# An antibody Fv against a Deinococcus DUF7669 protein

The target is a DUF7669 domain-containing protein from Deinococcus, possibly just one domain of it: MTCRDEILSVIRRLIQDRPDGEFGLSEVIQAMRTERSPYHKGTIMSYITSFMCANAPSARYRKYNDLERVGRGRYRLREPHWLPS

The starting Fv, with its heavy (H:) and light (L:) chains each numbered sequentially: VH: EVQLVESGGGLVQPGGSLRLSCAASGFTFSDYSMNWVRQAPGKGLEWVSYIDPDAELIYYADSVKGRFTISRDNAKNSLYLQMNSLRAEDTAVYYCARTNDYDGGSFNFDHWGQGTLVTVSS VL: DIQLTQSPSSLSASVGDRVTITCQASQDIDGDLNWYQQKPGKAPKLLIYDATKLHTGVPSRFSGSGSGTDFTFTISSLQPEDIATYYCQQSDSFPDFTFGGGTKVEIK

A model of the two together, with the target as the first chain:
């Protein structure tokens, strides 16, 4: 399971009962640490803020368009969270 | 106390190579992303390269891409910069800098080493 | 690329003076601006992060303000040990960190 896959799995769980679909960067980090993810905090942070963020200020290092930044440390999943399990 | 100590700088001819090291202590090195930042004599600061804790996200400034390679060894608490095909414009003091622990806001460089001088001259 | 323009490039002031340095970003960077102090022959040292927050151990005479494109760094009462070059740095476009050109502060 890749870091991206773990992040998306955690995000879907965090937002399942949230009308706005928003989450905090720190919530994902905490959840992944609680689940004993092999990925370190700085790696998770880098994935969410740039690698996976469609509107990251620098598109140069973006690879995926999974997330949208909606505020400081605040993000929203761009794809519907009803994806097949 | 957080400490970062760079080494490996020196005088090298254009086209040559150097390997810089940064020894870290006083914190859990494997939790932090790390950077190299350089400063040409009498000039300002220029970010050079970034590496995350798991070495999955590695980025370079355009000016060094293809010539420099950042790496880390978490078991040795060490950060490295392999510099190849060196040019006069690479002459600078090179700093090792730690990216802050996340607290919901910004990336900043909360701890720096004292730097190591690289001089590229004929 | 996000460009940061610092003003002035240098200044000279007396001990006890209020010193103000500005940093202007070429685009809106919200509050993702940091300030560093670099004394001659030394590494930079973080003073202010997130535009307004003091880093641990930084004296209260240092402060920062602003958001968006216009930011201000203030030393409320200049001390002899504050002789340094001050740099702003934006982190909004991670990992393409950009530094301002620096402001050299000297004592008259």
């Amino acid at each position: 399971m890749t870091c991206r896959d773990e992040i998306l799995s955690v995000i879907r769980r965090l937002i399942q009962d949230r009308p706005d679909g928003e989450f905090g960067l720190s919530e994902v980090i905490q959840a992944m640490r609680t689940e004993r993810s092999p990925y370190h905090k700085g790696t998770i942070m880098s994935y969410i803020t740039s690698f996976m963020c469609a509107n990251a200020p620098s598109a140069r290092y973006r690879k995926y368009n999974d997330l949208e930044r909606v505020g400081r440390g605040r993000y929203r999943l761009r794809e519907p969270h009803w994806l097949p399990s | 106390e957080v400490q970062l100590v760079e080494s490996g700088g020196g005088l090298v001819q254009p086209g040559g190579s150097l390997r810089l090291s940064c020894a870290a202590s006083g914190f859990t090195f494997s939790d932090y992303s790390m950077n190299w930042v350089r400063q040409a004599p009498g000039k300002g600061l220029e970010w050079v390269s970034y590496i995350d804790p798991d070495a999955e996200l590695i980025y370079y400034a355009d000016s060094v891409k293809g010539r420099f390679t950042i790496s880390r060894d978490n078991a040795k608490n060490s950060l490295y910069l392999q510099m190849n095909s060196l040019r006069a414009e690479d002459t600078a003091v090179y700093y090792c800098a730690r990216t802050n622990d996340y607290d919901g806001g910004s990336f900043n460089f909360d701890h720096w080493g004292q730097g190591t001088l690289v001089t590229v001259s004929s | 690329d996000i460009q940061l323009t610092q003003s002035p490039s240098s200044l000279s002031a007396s001990v006890g003076d209020r010193v103000t340095i500005t940093c202007q970003a070429s685009q809106d960077i919200d509050g993702d601006l940091n300030w560093y102090q670099q004394k001659p022959g030394k590494a930079p040292k973080l003073l202010i992060y997130d535009a307004t927050k003091l880093h641990t151990g930084v004296p209260s005479r240092f402060s920062g303000s602003g958001s968006g494109t216009d930011f201000t760094f203030t030393i409320s009462s200049l001390q002899p040990e504050d002789i340094a070059t001050y740099y702003c740095q934006q982190s909004d476009s991670f990992p393409d960190f950009t530094f301002g050109g620096g402001t050299k502060v000297e004592i008259k």

Every structure and every effect on binding here is a computer prediction, not a measurement.

## The heavy-chain loops near target Thr43

Problem: H:Asp31 grazes target Arg33, His40 and Gly42, while L:Pro95 rests on target Tyr61. With the starting design as the baseline, what do H:p.Asp31Ala and L:p.Pro95Met do together?

Solution: Predicted affinity decreases sharply, and no reliable complex emerges. Proline may hold CDR-L3 in shape, but either mutation could be responsible.

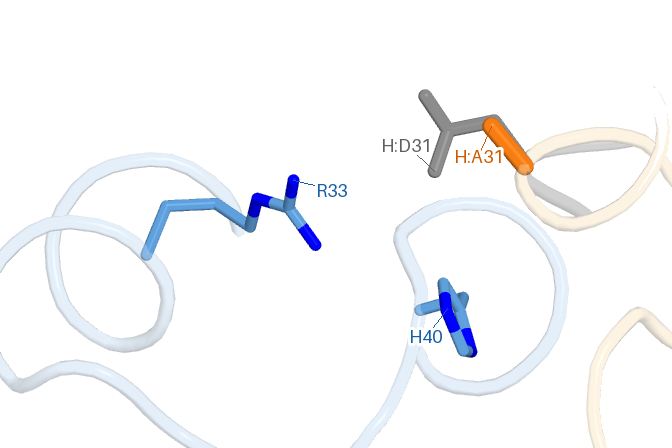
H:p.Asp31Ala is overlaid on the baseline pose near target Arg33 and His40, with the old side chain gray, the new one orange and target residues blue. These views use one predicted model apiece and draw its polar contacts as dashes; the text counts only contacts that most of the models share.

Problem: H:Asp52, in CDR-H2, hydrogen-bonds to target Thr43 and packs against it. How does H:p.Asp52Thr fare?

Solution: It is predicted to be harmful. Threonine keeps the packing but loses the hydrogen bond. Nearby, H:Pro53 leaves target Thr43, and H:Asp54 lets go of target Tyr39 and the His40 backbone. The aspartate seems to position the whole loop tip.

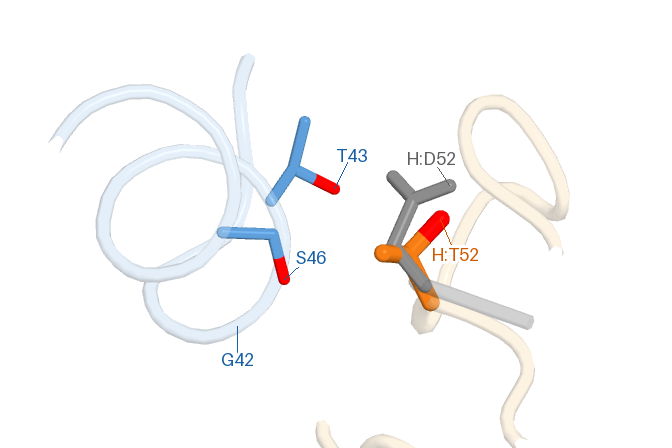
H:p.Asp52Thr is shown with target Gly42, Thr43 and Ser46.

Problem: H:Ser33 only brushes target Gly42 and Ser46. What if H:p.Ser33Thr accompanies H:p.Asp52Tyr, which puts a ring at the Thr43 contact?

Solution: The pair is expected to reduce affinity greatly, and its placement is uncertain. Tyrosine may be too large here, though the threonine's share is unknown.

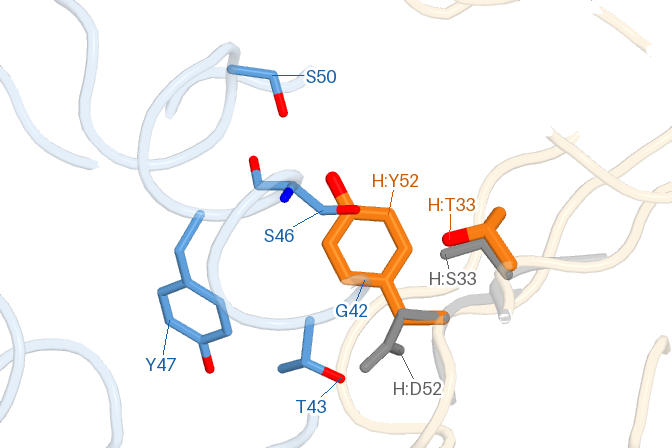
H:p.Asp52Tyr and H:p.Ser33Thr are overlaid on the baseline pose near target Gly42, Thr43, Ser46 and Tyr47.

Problem: What happens when H:p.Asp52Gly removes the side chain that bonds to target Thr43?

Solution: Predicted affinity decreases steeply, with no dependable binding mode. Glycine cannot crowd anything, so the likely costs are the missing hydrogen bond and a floppier loop.

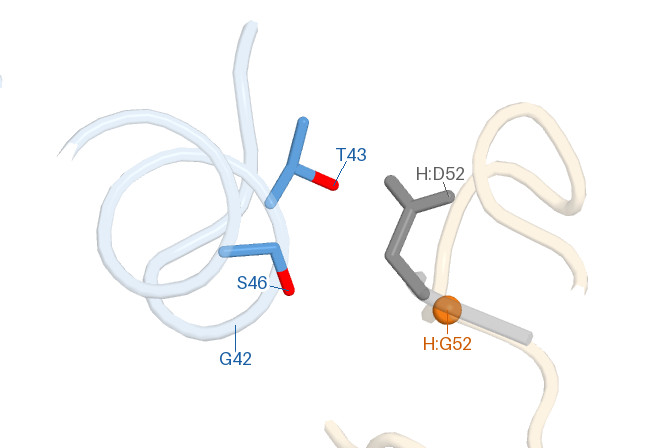
H:p.Asp52Gly is shown with target Gly42, Thr43 and Ser46.

Problem: Leucine branches much as aspartate does, but is nonpolar. How does H:p.Asp52Leu behave against target Thr43?

Solution: It is predicted to be very harmful, and the complex is again unresolved. Shape alone is apparently insufficient: the target's hydroxyl seems to need a well-placed acceptor.

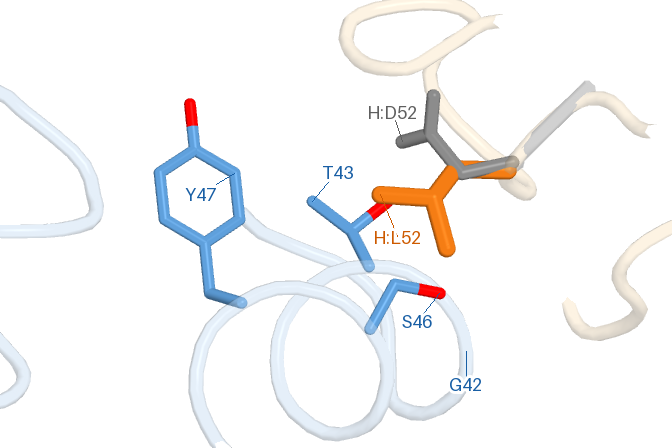
H:p.Asp52Leu is overlaid on the baseline pose near target Gly42, Thr43, Ser46 and Tyr47.

## CDR-L3 and the flank of CDR-H2

Problem: H:Tyr59 packs against target Tyr61. L:Asp96 hydrogen-bonds to target Ser58 and Tyr61 and forms a salt bridge with Arg60. What follows from H:p.Tyr59Phe with L:p.Asp96Gln?

Solution: The variant is predicted to be harmless but no improvement, so the baseline stands. H:Phe59 packs on target Phe51 as well as Tyr61, L:Gln96 only leans on Tyr61, and H:Asp101 picks up target Met45. Either the added packing offsets the lost polar bonds, or those bonds contribute little.

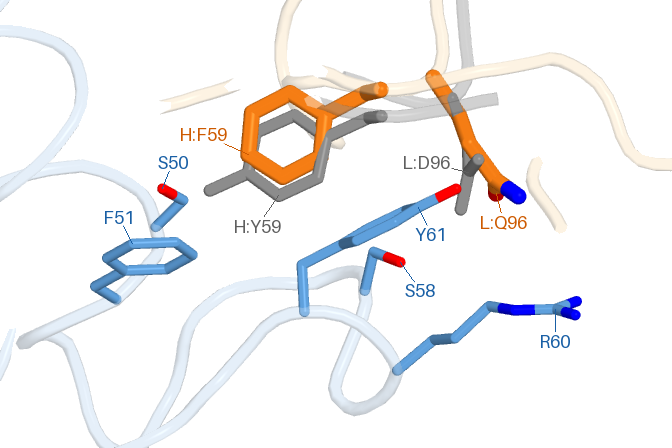
L:p.Asp96Gln and H:p.Tyr59Phe are shown with target Phe51, Ser58, Arg60 and Tyr61.

Problem: L:Ser93 makes glancing contact with target Pro57 and Ser58. What is the effect of L:p.Ser93Lys?

Solution: It is expected to reduce affinity, and the model finds no convincing arrangement. A long cation may be unwelcome on a surface bearing target Arg60 and Arg69, although no contact confirms this.

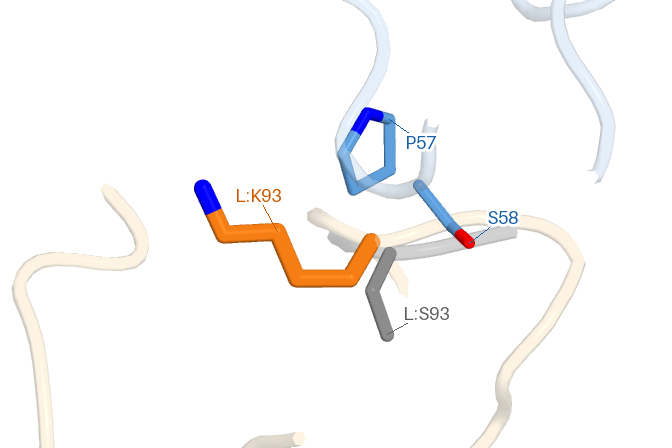
L:p.Ser93Lys is shown with target Pro57 and Ser58.

Problem: H:Leu57 nestles against target Ser46, Tyr47 and Phe51. What does H:p.Leu57Tyr do on this aromatic patch?

Solution: Predicted affinity decreases greatly, leaving no trustworthy pose. Aromatic neighbours do not guarantee room for another ring, and this space probably suits a compact aliphatic group.

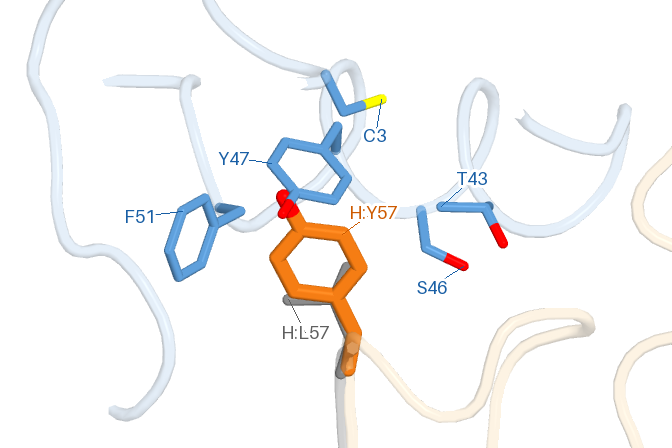
H:p.Leu57Tyr is overlaid on the baseline pose near target Ser46, Tyr47 and Phe51.

Problem: H:p.Asp52Gln lengthens the residue that bonds to target Thr43, and H:p.Leu57Thr shrinks the one against Tyr47 and Phe51. What is their joint effect?

Solution: They are predicted to be very harmful, and the Fv cannot be placed with confidence. Glutamine may overshoot its partner and threonine may cover the rings poorly, but this variant cannot separate the two.

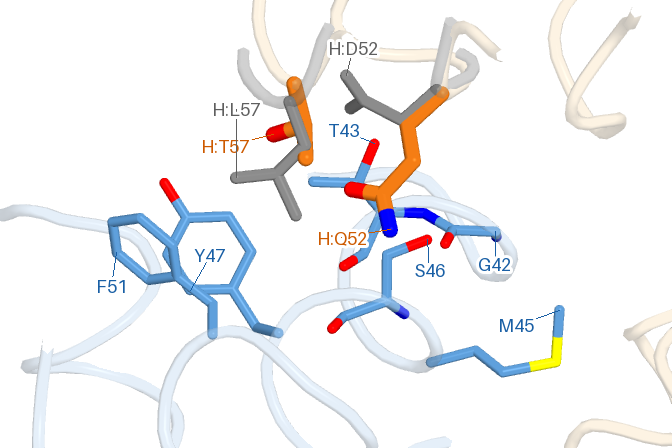
H:p.Asp52Gln and H:p.Leu57Thr are overlaid on the baseline pose near target Thr43, Ser46, Tyr47 and Phe51.

## CDR-H3 and its partners in CDR-H2

Problem: H:Asp101 lies against target Lys41 and forms a salt bridge with it. What comes of H:p.Asp101Trp?

Solution: Predicted affinity increases greatly, and this variant becomes the baseline. H:Trp101 packs on target Met45, while its backbone hydrogen-bonds to Lys41. Elsewhere, H:Glu56 settles against target Thr43 and Tyr47, H:Phe107 leaves Met45 and Thr49, and the L:Gly31 backbone releases Arg72. Covering methionine with a broad ring plausibly outweighs a salt bridge that must compete with water.

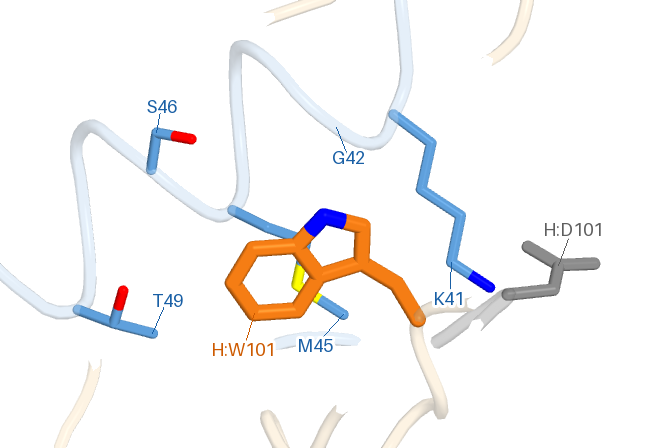
H:p.Asp101Trp is shown with target Lys41, Met45 and Thr49.

Problem: H:Leu57 sits on target Ser46, Tyr47 and Phe51, and H:Gly104 makes a backbone-to-backbone hydrogen bond with target Gly73. How do H:p.Leu57Ile and H:p.Gly104Asp compare with the baseline?

Solution: The pair is expected to enhance affinity, and both mutations are carried forward. H:Ile57 keeps leucine's partners. H:Asp104 retains the backbone bond and adds packing and a salt bridge with target Arg72, while H:Glu56 loses its recently gained packing. The new charge pair is an appealing explanation, but neither mutation is tested alone.

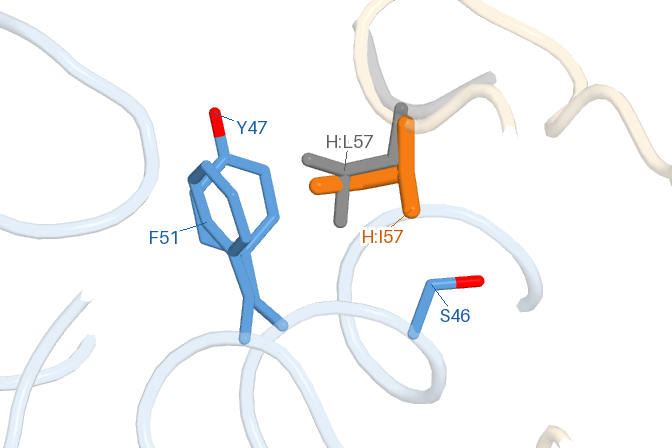
H:p.Leu57Ile is shown with target Ser46, Tyr47 and Phe51.

Problem: H:Asp52 still bonds to target Thr43, and H:Trp101 engages Lys41 and Met45. Where do H:p.Asp52Ser and H:p.Trp101Met lead?

Solution: They are predicted to be very harmful. H:Met101 keeps tryptophan's contacts, and H:Asp103 gains packing on target Ile29. H:Ser52, however, hardly reaches Thr43, and H:Pro53 and H:Asp54 lose the same contacts as with H:Thr52. That repetition points toward position 52, although the smaller side chain at 101 may also cost something.

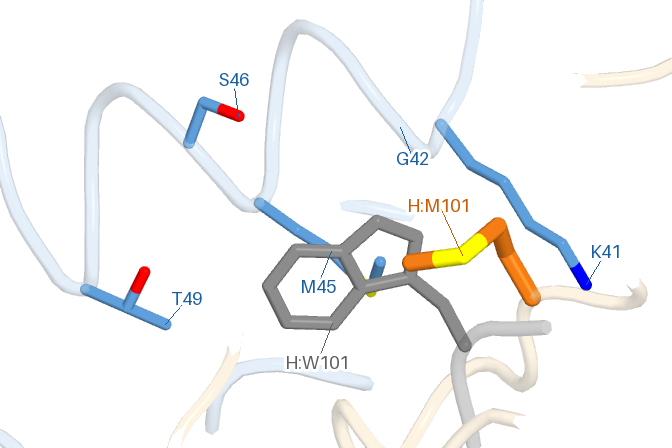
H:p.Trp101Met is shown with target Lys41, Met45 and Thr49.

## The target's arginines and the interface rim

Problem: L:Asp32 forms a salt bridge with target Arg72. L:Asp92 forms one with target Arg69 and also bonds to it through the backbone. What do L:p.Asp32Tyr and L:p.Asp92Tyr do?

Solution: They are predicted to be helpful, and both enter the baseline. L:Tyr32 hydrogen-bonds to Arg69 and packs against both arginines, while L:Tyr92 rests on target Pro57. Arginine's flat head and proline's ring both suit aromatic partners, and other binder aspartates still pair with Arg72. This may explain the gain, which belongs to the two mutations jointly.

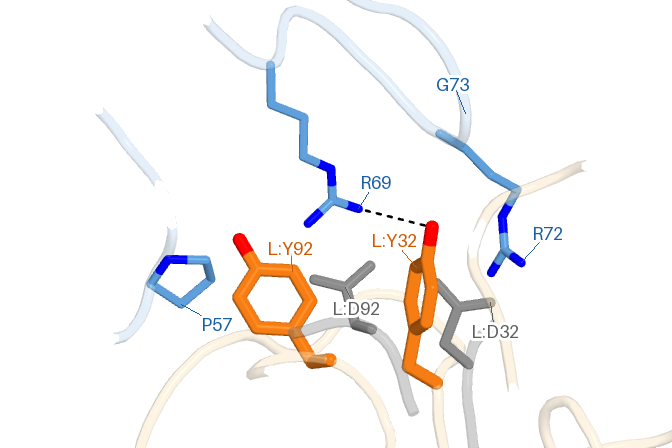
L:p.Asp32Tyr and L:p.Asp92Tyr are shown with target Pro57, Arg69 and Arg72.

Problem: Neither H:Ala55 nor H:Ile58 touches the target consistently. What results from H:p.Ala55Ser with H:p.Ile58Lys?

Solution: Predicted affinity is essentially unchanged, and the baseline stays. The new residues make no lasting contact either, though H:Glu56 regains its packing on target Thr43 and Tyr47. These positions probably face away from the target.

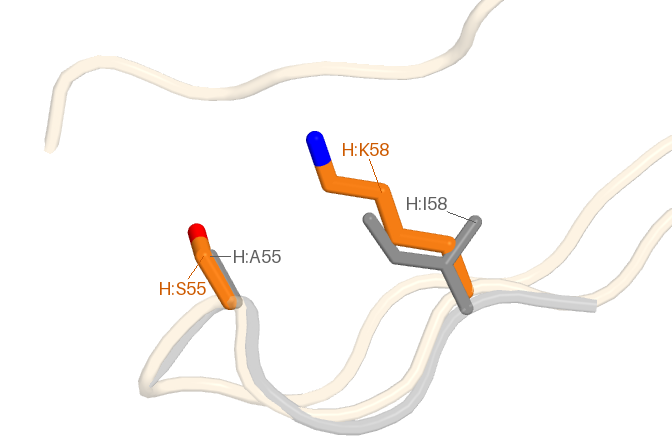
H:p.Ala55Ser and H:p.Ile58Lys are shown, with no target residue close enough to draw.

Problem: The H:Ser30 backbone hydrogen-bonds to target His40. H:Asp103 packs on target Ser26 and forms a salt bridge with Lys41. What about H:p.Ser30Gly with H:p.Asp103Asn?

Solution: The pair is predicted to be harmless, without displacing the baseline. H:Gly30 only skims His40, H:Asn103 stays on Ser26 and hydrogen-bonds to Lys41, and H:Tyr59 gains packing on target Phe51. A neutral polar partner appears sufficient for this lysine.

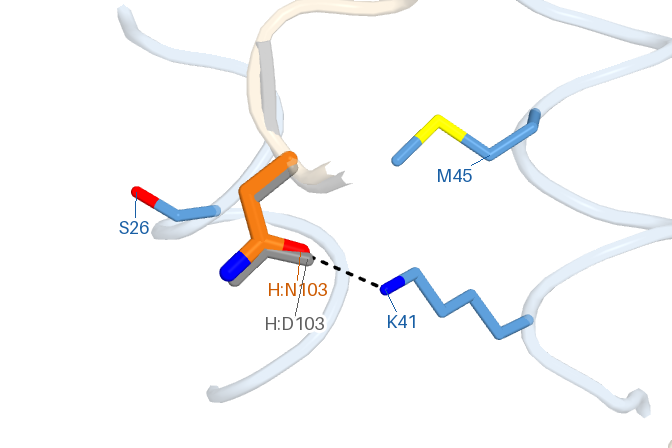
H:p.Asp103Asn is shown with target Ser26, Lys41 and Met45.

## The interface as a whole

The best design combines H:p.Leu57Ile, H:p.Asp101Trp, H:p.Gly104Asp, L:p.Asp32Tyr and L:p.Asp92Tyr. Its interface is modelled with confidence, and its predicted affinity is far above that of the starting Fv.

Its sequence is: VH: EVQLVESGGGLVQPGGSLRLSCAASGFTFSDYSMNWVRQAPGKGLEWVSYIDPDAEIIYYADSVKGRFTISRDNAKNSLYLQMNSLRAEDTAVYYCARTNWYDDGSFNFDHWGQGTLVTVSS VL: DIQLTQSPSSLSASVGDRVTITCQASQDIDGYLNWYQQKPGKAPKLLIYDATKLHTGVPSRFSGSGSGTDFTFTISSLQPEDIATYYCQQSYSFPDFTFGGGTKVEIK

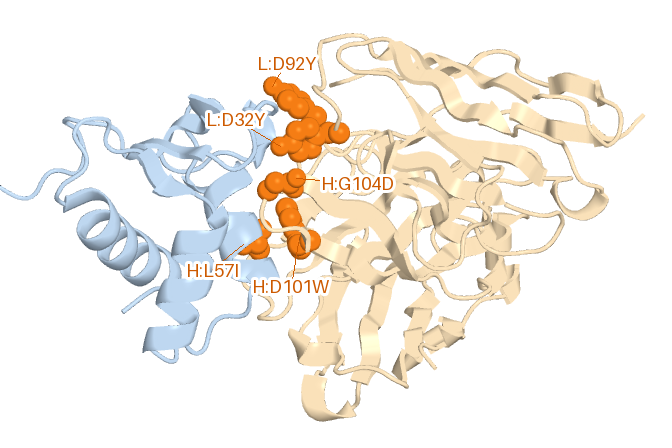
The final complex shows the target in pale blue, the binder in pale orange and the side chains that differ from the start as orange spheres.

The predictions favor a precise polar grip on target His40 and Thr43, supplied by H:Asp52 and H:Asp54 with H:Pro53 between them. Every variant that replaces H:Asp52 fares worse, whether the substitute is small, polar, aliphatic or aromatic.

Around that anchor, they favor nonpolar surface matched to the available space: leucine or isoleucine at H:57 against target Tyr47 and Phe51, and tryptophan at H:101 over Met45. Target Arg69, Arg72 and Pro57 appear best served by a mixture, with tyrosines at L:32 and L:92 for packing and acids such as H:Asp104 for Arg72.

The predictions argue against tyrosine at H:57, lysine at L:93, and making the tested changes to H:Asp31 and L:Pro95 together. They allow more freedom at H:55 and H:58, and they do not reward every salt bridge: those from H:101, H:103, L:32, L:92 and L:96 are each given up in a variant whose predicted affinity holds or rises.